# Tuning a minibinder against a high-potential iron-sulfur protein

The target is a high-potential iron-sulfur protein from Pseudomonadota, a small electron carrier. The binding site combines its N-terminal helix with a loop-rich surface formed farther along the chain.

Target sequence: MPLTRRHFMILVTSVASTTVLPNGAQAAAPVLSENDPTALALGYKADASKVDKAKFSRYQSGQTCANCQLYQGAAGSEMGPCSTYGGKLVFAKGWCNAYVKKT

The binder has 90 residues in three helices and starts as: SLEEEAMAKKFLKMWEKIIKVAEKLVRKLEREARRGGRKARRKVRKMKRLLREMEREMEKIFRGAPSRGEIEEAKSKMPKAILKMVAIMD

A model of the two together, with the target as the first chain:
Amino acid sequence: MPLTRRHFMILVTSVASTTVLPNGAQAAAPVLSENDPTALALGYKADASKVDKAKFSRYQSGQTCANCQLYQGAAGSEMGPCSTYGGKLVFAKGWCNAYVKKT
Amino acid sequence: SLEEEAMAKKFLKMWEKIIKVAEKLVRKLEREARRGGRKARRKVRKMKRLLREMEREMEKIFRGAPSRGEIEEAKSKMPKAILKMVAIMD
């Protein structure tokens, strides 16, 4: 039987209820290279102004990792983990073709 | 162990965000399909299949306390899942 959304939310809530947040684990994550094979495939740039708009036509001004659904960095941070890259650190001012506006 | 639990929490949240994006994309594609888009209907089927695969993979890995090896397997699958989503949307 597949994991239900209610069961999934219970799992996440249960794990998130522990009092210790592993702040140091985030500090150990590697920084995503623009030359990473996935980063190249998705056109990742650490600075969104350098995105190849001809190749990645979905790019729109104002889109950055800072306002992307998959970005997990703190508000105002210079960089933070991104789910797209398995938790590797991306620059908040960057962009890639997996961009989805945060709701 | 407590360290393994903390790692599991981190990656479970990342998988949740990827799944939420896939769900959002399914809703977007369904709206386009109602406007008569044959390509959009095909994309809906592909995205729903990918979503079910991601849900099954998450259940398999995060059912209990995953080992370090299972967490590393999950990390390697996140970029692959995203690349598949982007390919379906293109």

All structures here are computed models, and all outcomes are predictions from them rather than measurements.

Initially, binder helices 1 and 2 meet the target's N-terminal region, while helices 1 and 3 cover the loop around target S83. Each variant is built on, and compared with, the best design so far, called the template. Residues belong to the binder unless marked as the target's.

## Variant 1: I82T

What happens when an isoleucine in helix 3 becomes threonine?

Result: The mutation is predicted to stabilize the complex and joins the template. Both side chains rest against target T84, whose hydroxyl may suit a smaller, more polar neighbor. Elsewhere, M14 trades contact with target Q72 for a backbone hydrogen bond to target S83, and V86 reaches target N97.

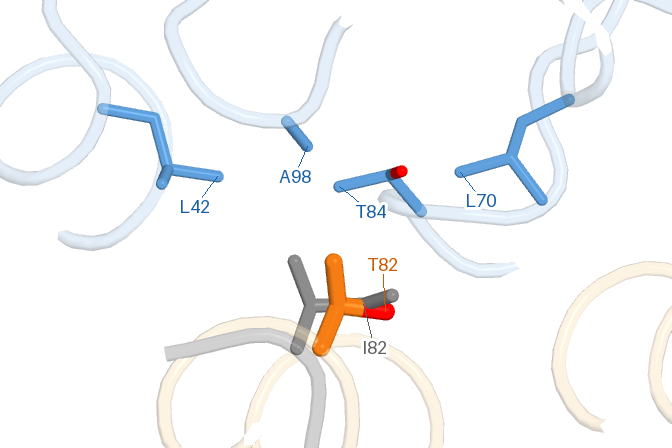
I82T with target L42, L70, T84 and A98, showing the old side chain in gray, the new in orange and target residues in blue. Throughout, dashed lines are the polar contacts of just the one model drawn; the discussion ignores those that don't recur across predictions.

## Variant 2: K10N

Does replacing this helix 1 lysine with neutral asparagine matter?

Result: Predicted binding is about the same, so the template stands. K10 only grazes target Q26, and the shorter asparagine finds no lasting partner. Helix 1 gains packing elsewhere, while D90 loses its salt bridge to target R58.

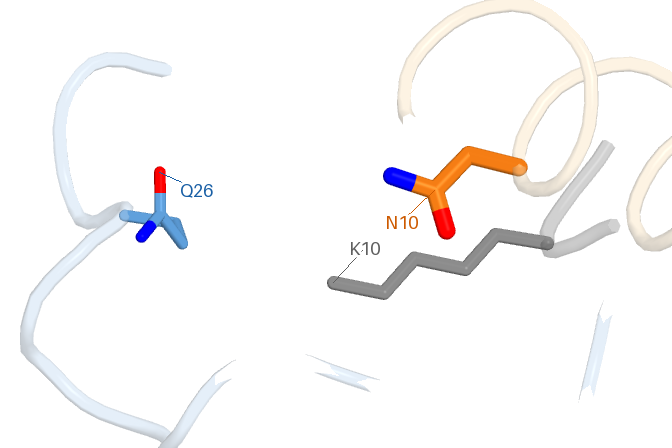
K10N with target Q26.

## Variant 3: A8W/K17Y/E55Q/G64L

How do two aromatics in helix 1, a glutamine in helix 2 and a loop leucine fare?

Result: They are predicted to destabilize the complex severely and are dropped. Only K17 had a steady partner, target Q72. The variant cannot be placed reliably on the target, and no single mutation can be blamed.

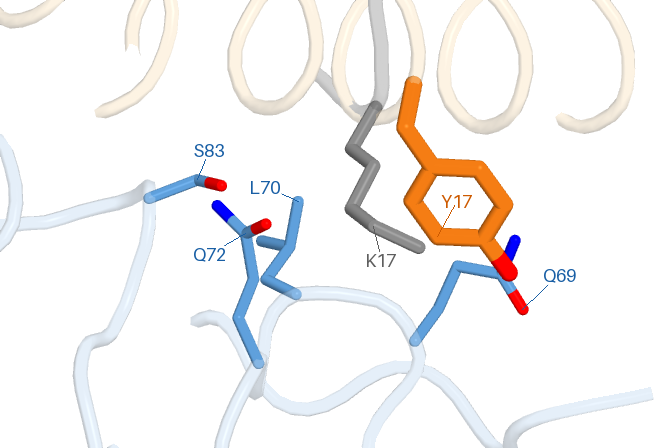
K17Y overlaid on the template's pose, with target Q69, L70, Q72 and S83.

## Variant 4: K9L

What if a helix 1 lysine turns hydrophobic?

Result: Expected binding hardly changes, and K9 stays. In the template, lysine only brushes target V12 and S17. Leucine settles against target V15, a reasonable nonpolar pairing that brings no evident advantage.

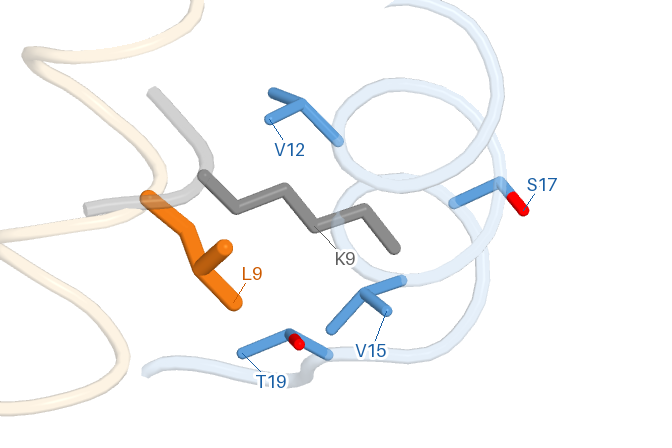
K9L with target V12, V15, S17 and T19.

## Variant 5: M14Y

What does tyrosine do in place of this helix 1 methionine?

Result: The variant is expected to be a far weaker binder, so M14 remains. Methionine lies against target G87 and makes a backbone hydrogen bond to target S83. With tyrosine, no dependable arrangement emerges, suggesting that a rigid ring cannot fit where the flexible chain does.

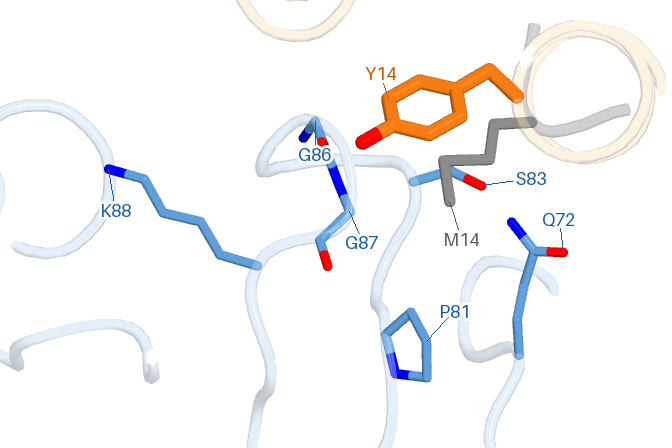
M14Y overlaid on the template's pose, with target Q72, P81, S83, G86, G87 and K88.

## Variant 6: P79Y

And tyrosine for the proline in helix 3?

Result: This is predicted to weaken binding greatly and is discarded. P79 nestles against target T38 and Y85, which may favor its compact ring. That is an inference, since the variant's position on the target is uncertain.

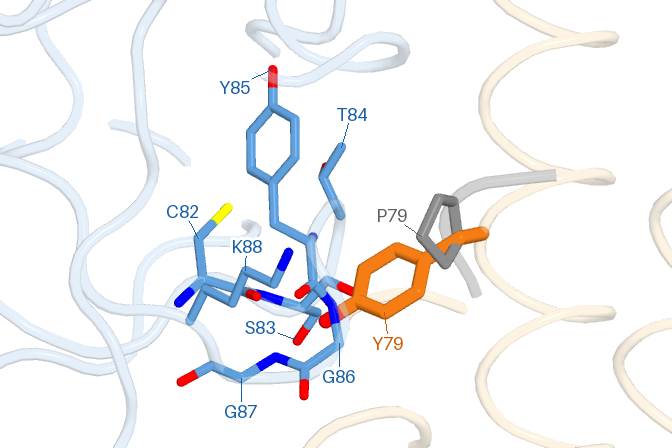
P79Y overlaid on the template's pose, with target C82 through K88.

## Variant 7: K10L

How does leucine fare at position 10 of helix 1?

Result: Predicted stability is essentially unchanged, and the template is kept. A glancing contact with target Q26 gives way to one with target L21. Like asparagine, leucine appears to remain at the fringe of the interface.

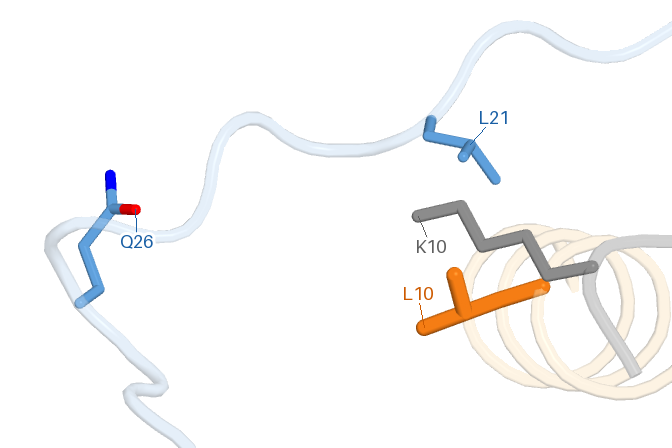
K10L with target L21 and Q26.

## Variant 8: E3V/L25H

What follows from valine early in helix 1 and histidine farther along?

Result: The pair is predicted to strengthen binding, and both are carried forward. Position 3 has no steady partner before or after. H25 lightly touches target V100, which leucine did not engage, and E59 gains packing against target L3. These small changes do not clearly explain the gain or single out either mutation.

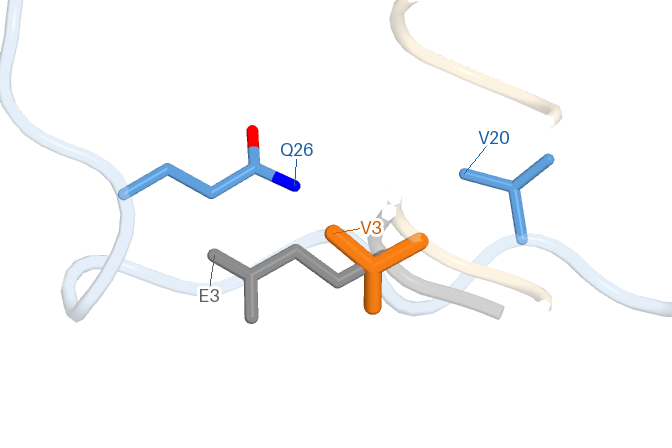
E3V with target V20 and Q26.

## Variant 9: F62V/V86Y

What if a loop residue shrinks while a helix 3 residue grows?

Result: A much weaker binder is expected, and neither mutation is kept. V62 loses phenylalanine's contact with target F8. Y86 lies against target R58, abandoning valine's packing with target L42, N97 and A98. E59 also lets go of target L3. Lost nonpolar packing at either mutated site could be responsible.

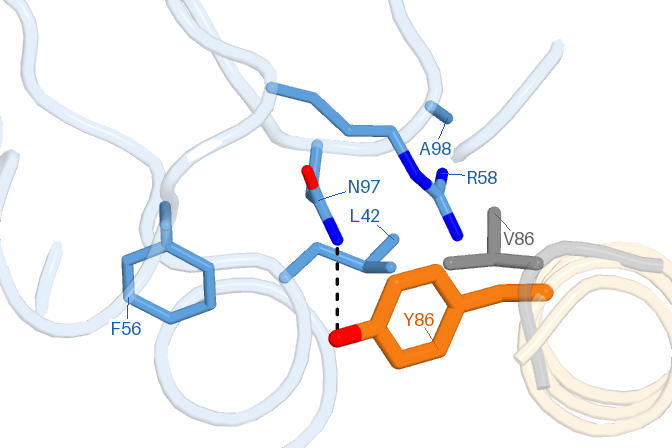
V86Y with target L42, F56, R58, N97 and A98.

## Variant 10: E5R/K48R/A65R/K77Q

Do mutations across all three helices and a loop, adding net positive charge, make a difference?

Result: The complex is predicted to be about as stable as before, so the template holds. None of these positions engages the target steadily in either form, which probably explains the tolerance. K9 picks up contact with target A16.

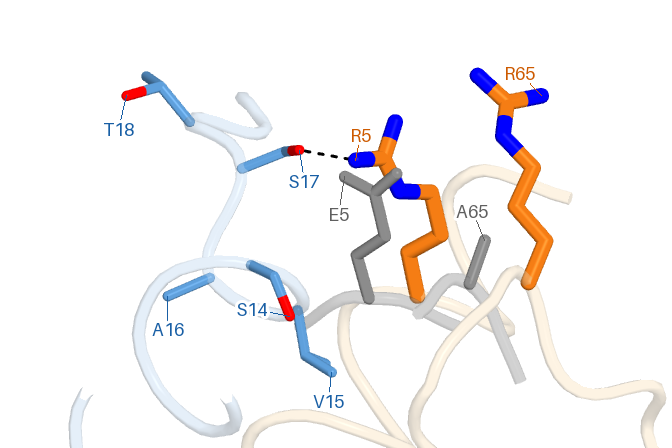
E5R/A65R with target S14 through T18.

## Variant 11: K9R/K10N/I18M/V44A

What about three mutations in helix 1 with an alanine in helix 2?

Result: This variant is expected to be a stronger binder and becomes the template. R9 skims target A16 instead of S17, N10 newly grazes target Q26 and Q72, and position 44 stays out of contact. M18, like isoleucine, rests on target S83.

Nearby, M14 gains contact with target Q72, K17 with target L70 and M78 with target S83. Flexible M18 may let this patch settle more closely, but it is not tested alone; K10N alone made little difference on an earlier template.

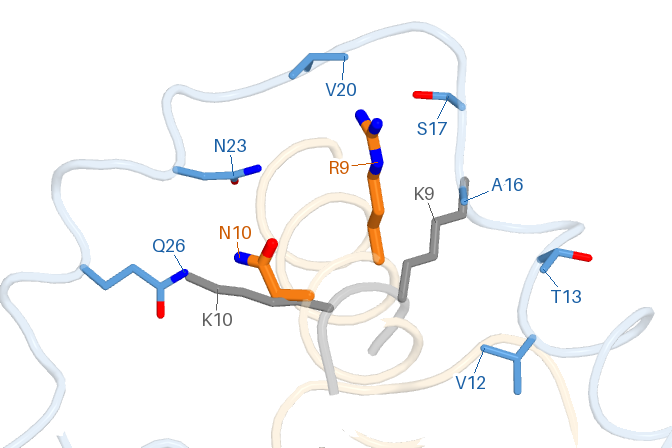
K9R/K10N with target V12, T13, A16, S17, V20, N23 and Q26.

## Variant 12: A6F/V21P

How does helix 1 respond to phenylalanine and proline?

Result: The pair is predicted to destabilize the complex sharply and is set aside. In the template, A6 meets target L21, and V21 sits against target Q69, L70 and V100. No trustworthy placement is found for the variant. Proline, lacking a backbone amide hydrogen, may disrupt the helix, though F6 could also crowd the target.

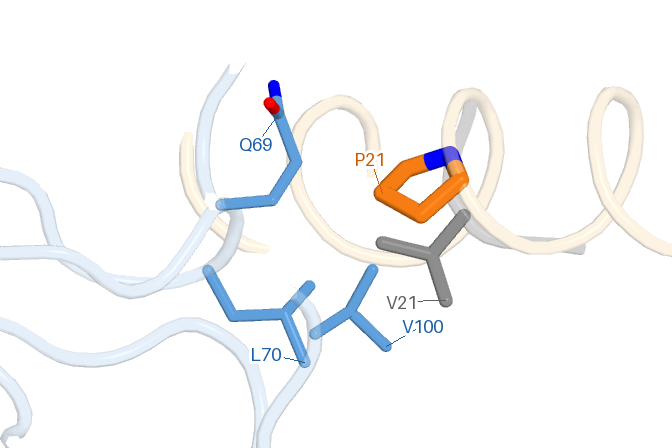
V21P overlaid on the template's pose, with target Q69, L70 and V100.

## Variant 13: E5Y/K13Q/E59V/G64M

What comes of removing three charges from helices 1 and 2 and replacing a loop glycine?

Result: Binding is predicted to weaken greatly, and the template is retained. E5 packed against target V15 and hydrogen-bonded to target S17; Y5 instead bonds to the backbone of target V15 and leans on target T19. Position 59 shifts from target P2 and L3 to target F8. Position 13 still grazes target Q72, and 64 remains unengaged.

Meanwhile, L12 loses target M9 and F62 gains target V12. The target's N-terminal helix may be seated less favorably, but the cause is not isolated.

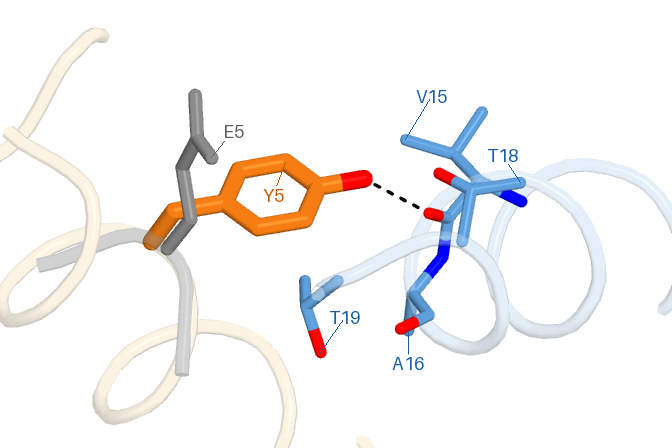
E5Y with target V15, A16, T18 and T19, the template overlaid on the variant's pose.

## Variant 14: D90Q

What if the binder's terminal aspartate becomes glutamine?

Result: Predicted binding holds about level, and D90 stays. A salt bridge with target R58 is exchanged for a faint touch on target N97. Charge pairs at a mobile chain end often contribute little, which may apply here.

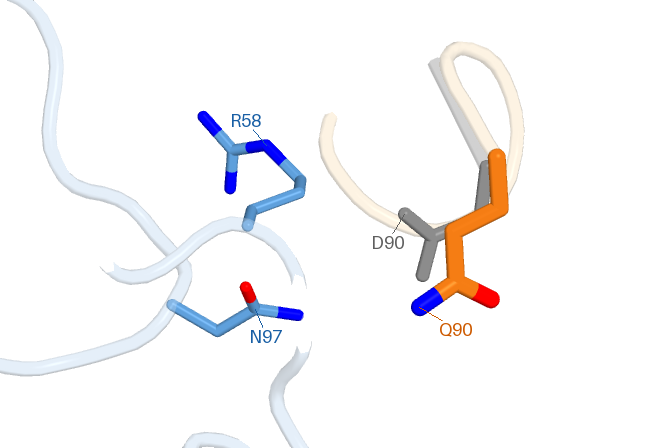
D90Q with target R58 and N97.

## Variant 15: E5K/K24L/E59Q/L83I

How do three charge changes in helices 1 and 2 combine with isoleucine in helix 3?

Result: A comparable binder is expected, so nothing is adopted. Position 5 moves from target V15 and S17 to target T18. L24 loses lysine's hydrogen bond to the backbone of target K101 and keeps only light contacts, including target V100.

Perhaps in compensation, K20 reaches target Q69, and Q59 bonds to the backbone of target M1 while preserving contact with target P2 and L3. I83, like leucine, covers target T38 and L42.

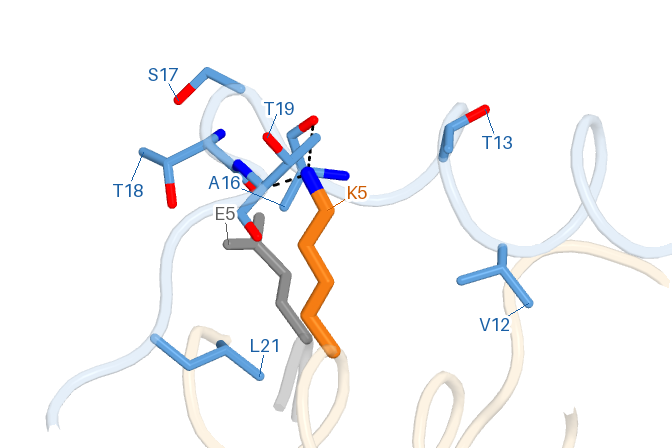
E5K with target V12, T13, A16, S17, T18, T19 and L21.

## Variant 16: L12F/M14Y/P66V/V86M

What do two aromatics in helix 1, a loop valine and a helix 3 methionine produce?

Result: They are predicted to destabilize the complex greatly and are not retained. In the template, L12 meets target M9 and T13, M14 meets target Q72, S83 and G87, and V86 meets target L42 and A98; P66 has no steady partner. The variant's binding geometry is unresolved. M14Y may suffice to explain this, given its earlier effect alone.

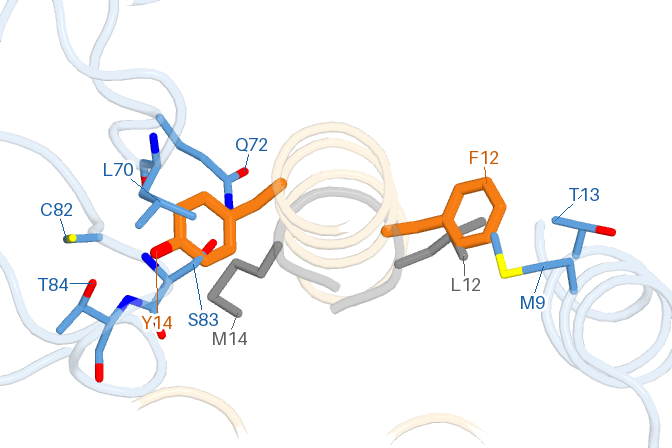
L12F/M14Y overlaid on the template's pose, with target M9, T13, L70, Q72, C82, S83 and T84.

## Variant 17: K24H

How does histidine compare with this helix 1 lysine?

Result: Little change in binding is predicted, and K24 remains. Histidine loses the hydrogen bond to the backbone of target K101 and only brushes target V100, while W15 gains contact with target F8. As with K24L, the bond appears dispensable.

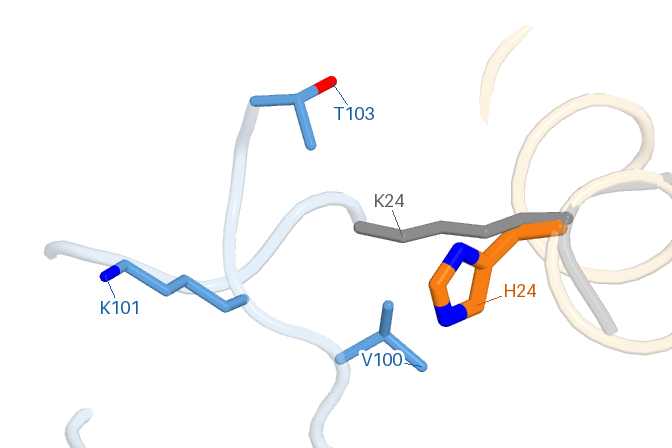
K24H with target V100, K101 and T103.

## Variant 18: M14R/K17R/M78V/P79A

What happens with two arginines in helix 1 and two smaller residues in helix 3?

Result: The variant is expected to be a much weaker binder, and the template stands. All four original residues engage the target: M14 and M78 around target S83, K17 at target L70 and Q72, and P79 at target T38 and Y85. Buried charge or lost packing could be responsible, but there is no reliable model of this complex to check.

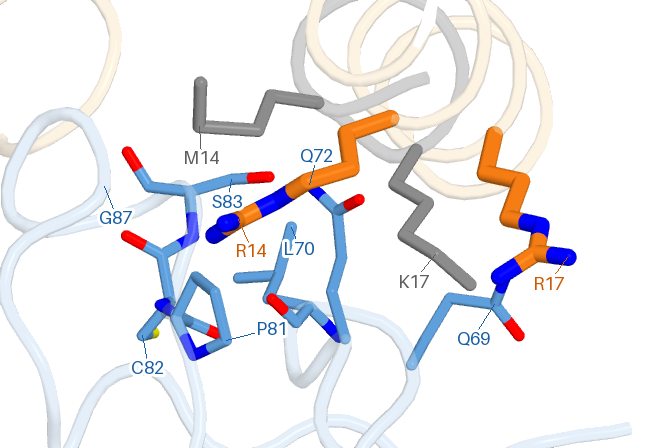
M14R/K17R overlaid on the template's pose, with target Q69, L70, Q72, P81, C82, S83 and G87.

## The final design: E3V/K9R/K10N/I18M/L25H/V44A/I82T

Variant 11 is the best overall and is expected to be a far stronger binder than the starting design.

Final sequence: SLVEEAMARNFLKMWEKMIKVAEKHVRKLEREARRGGRKARRKARKMKRLLREMEREMEKIFRGAPSRGEIEEAKSKMPKATLKMVAIMD

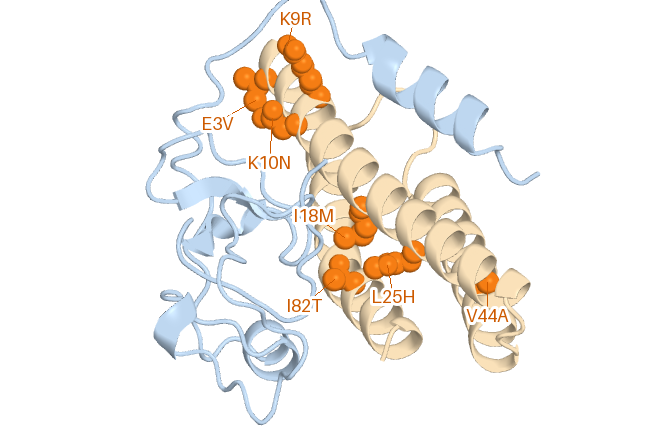
The final complex, with the target pale blue, the binder pale orange and mutated side chains as orange spheres.

## What does this target want from a binder?

The predictions favor close, uncharged packing around the target's S83–G87 stretch. The clearest evidence supports flexible methionine at 14, compact proline at 79 and small, polar threonine at 82, with M18 and M78 completing the patch.

Combined mutations suggest, less directly, keeping aliphatic residues at 12, 21 and 86, an aromatic at 62 against target F8, and glutamate or glutamine at 59. Positions 9, 10, 24 and 90 tolerate the substitutions tried, even when a hydrogen bond or salt bridge disappears.

The models argue against tyrosine at 14 or 79 and, more tentatively, against charge at 14, larger side chains at 86 and proline within helix 1.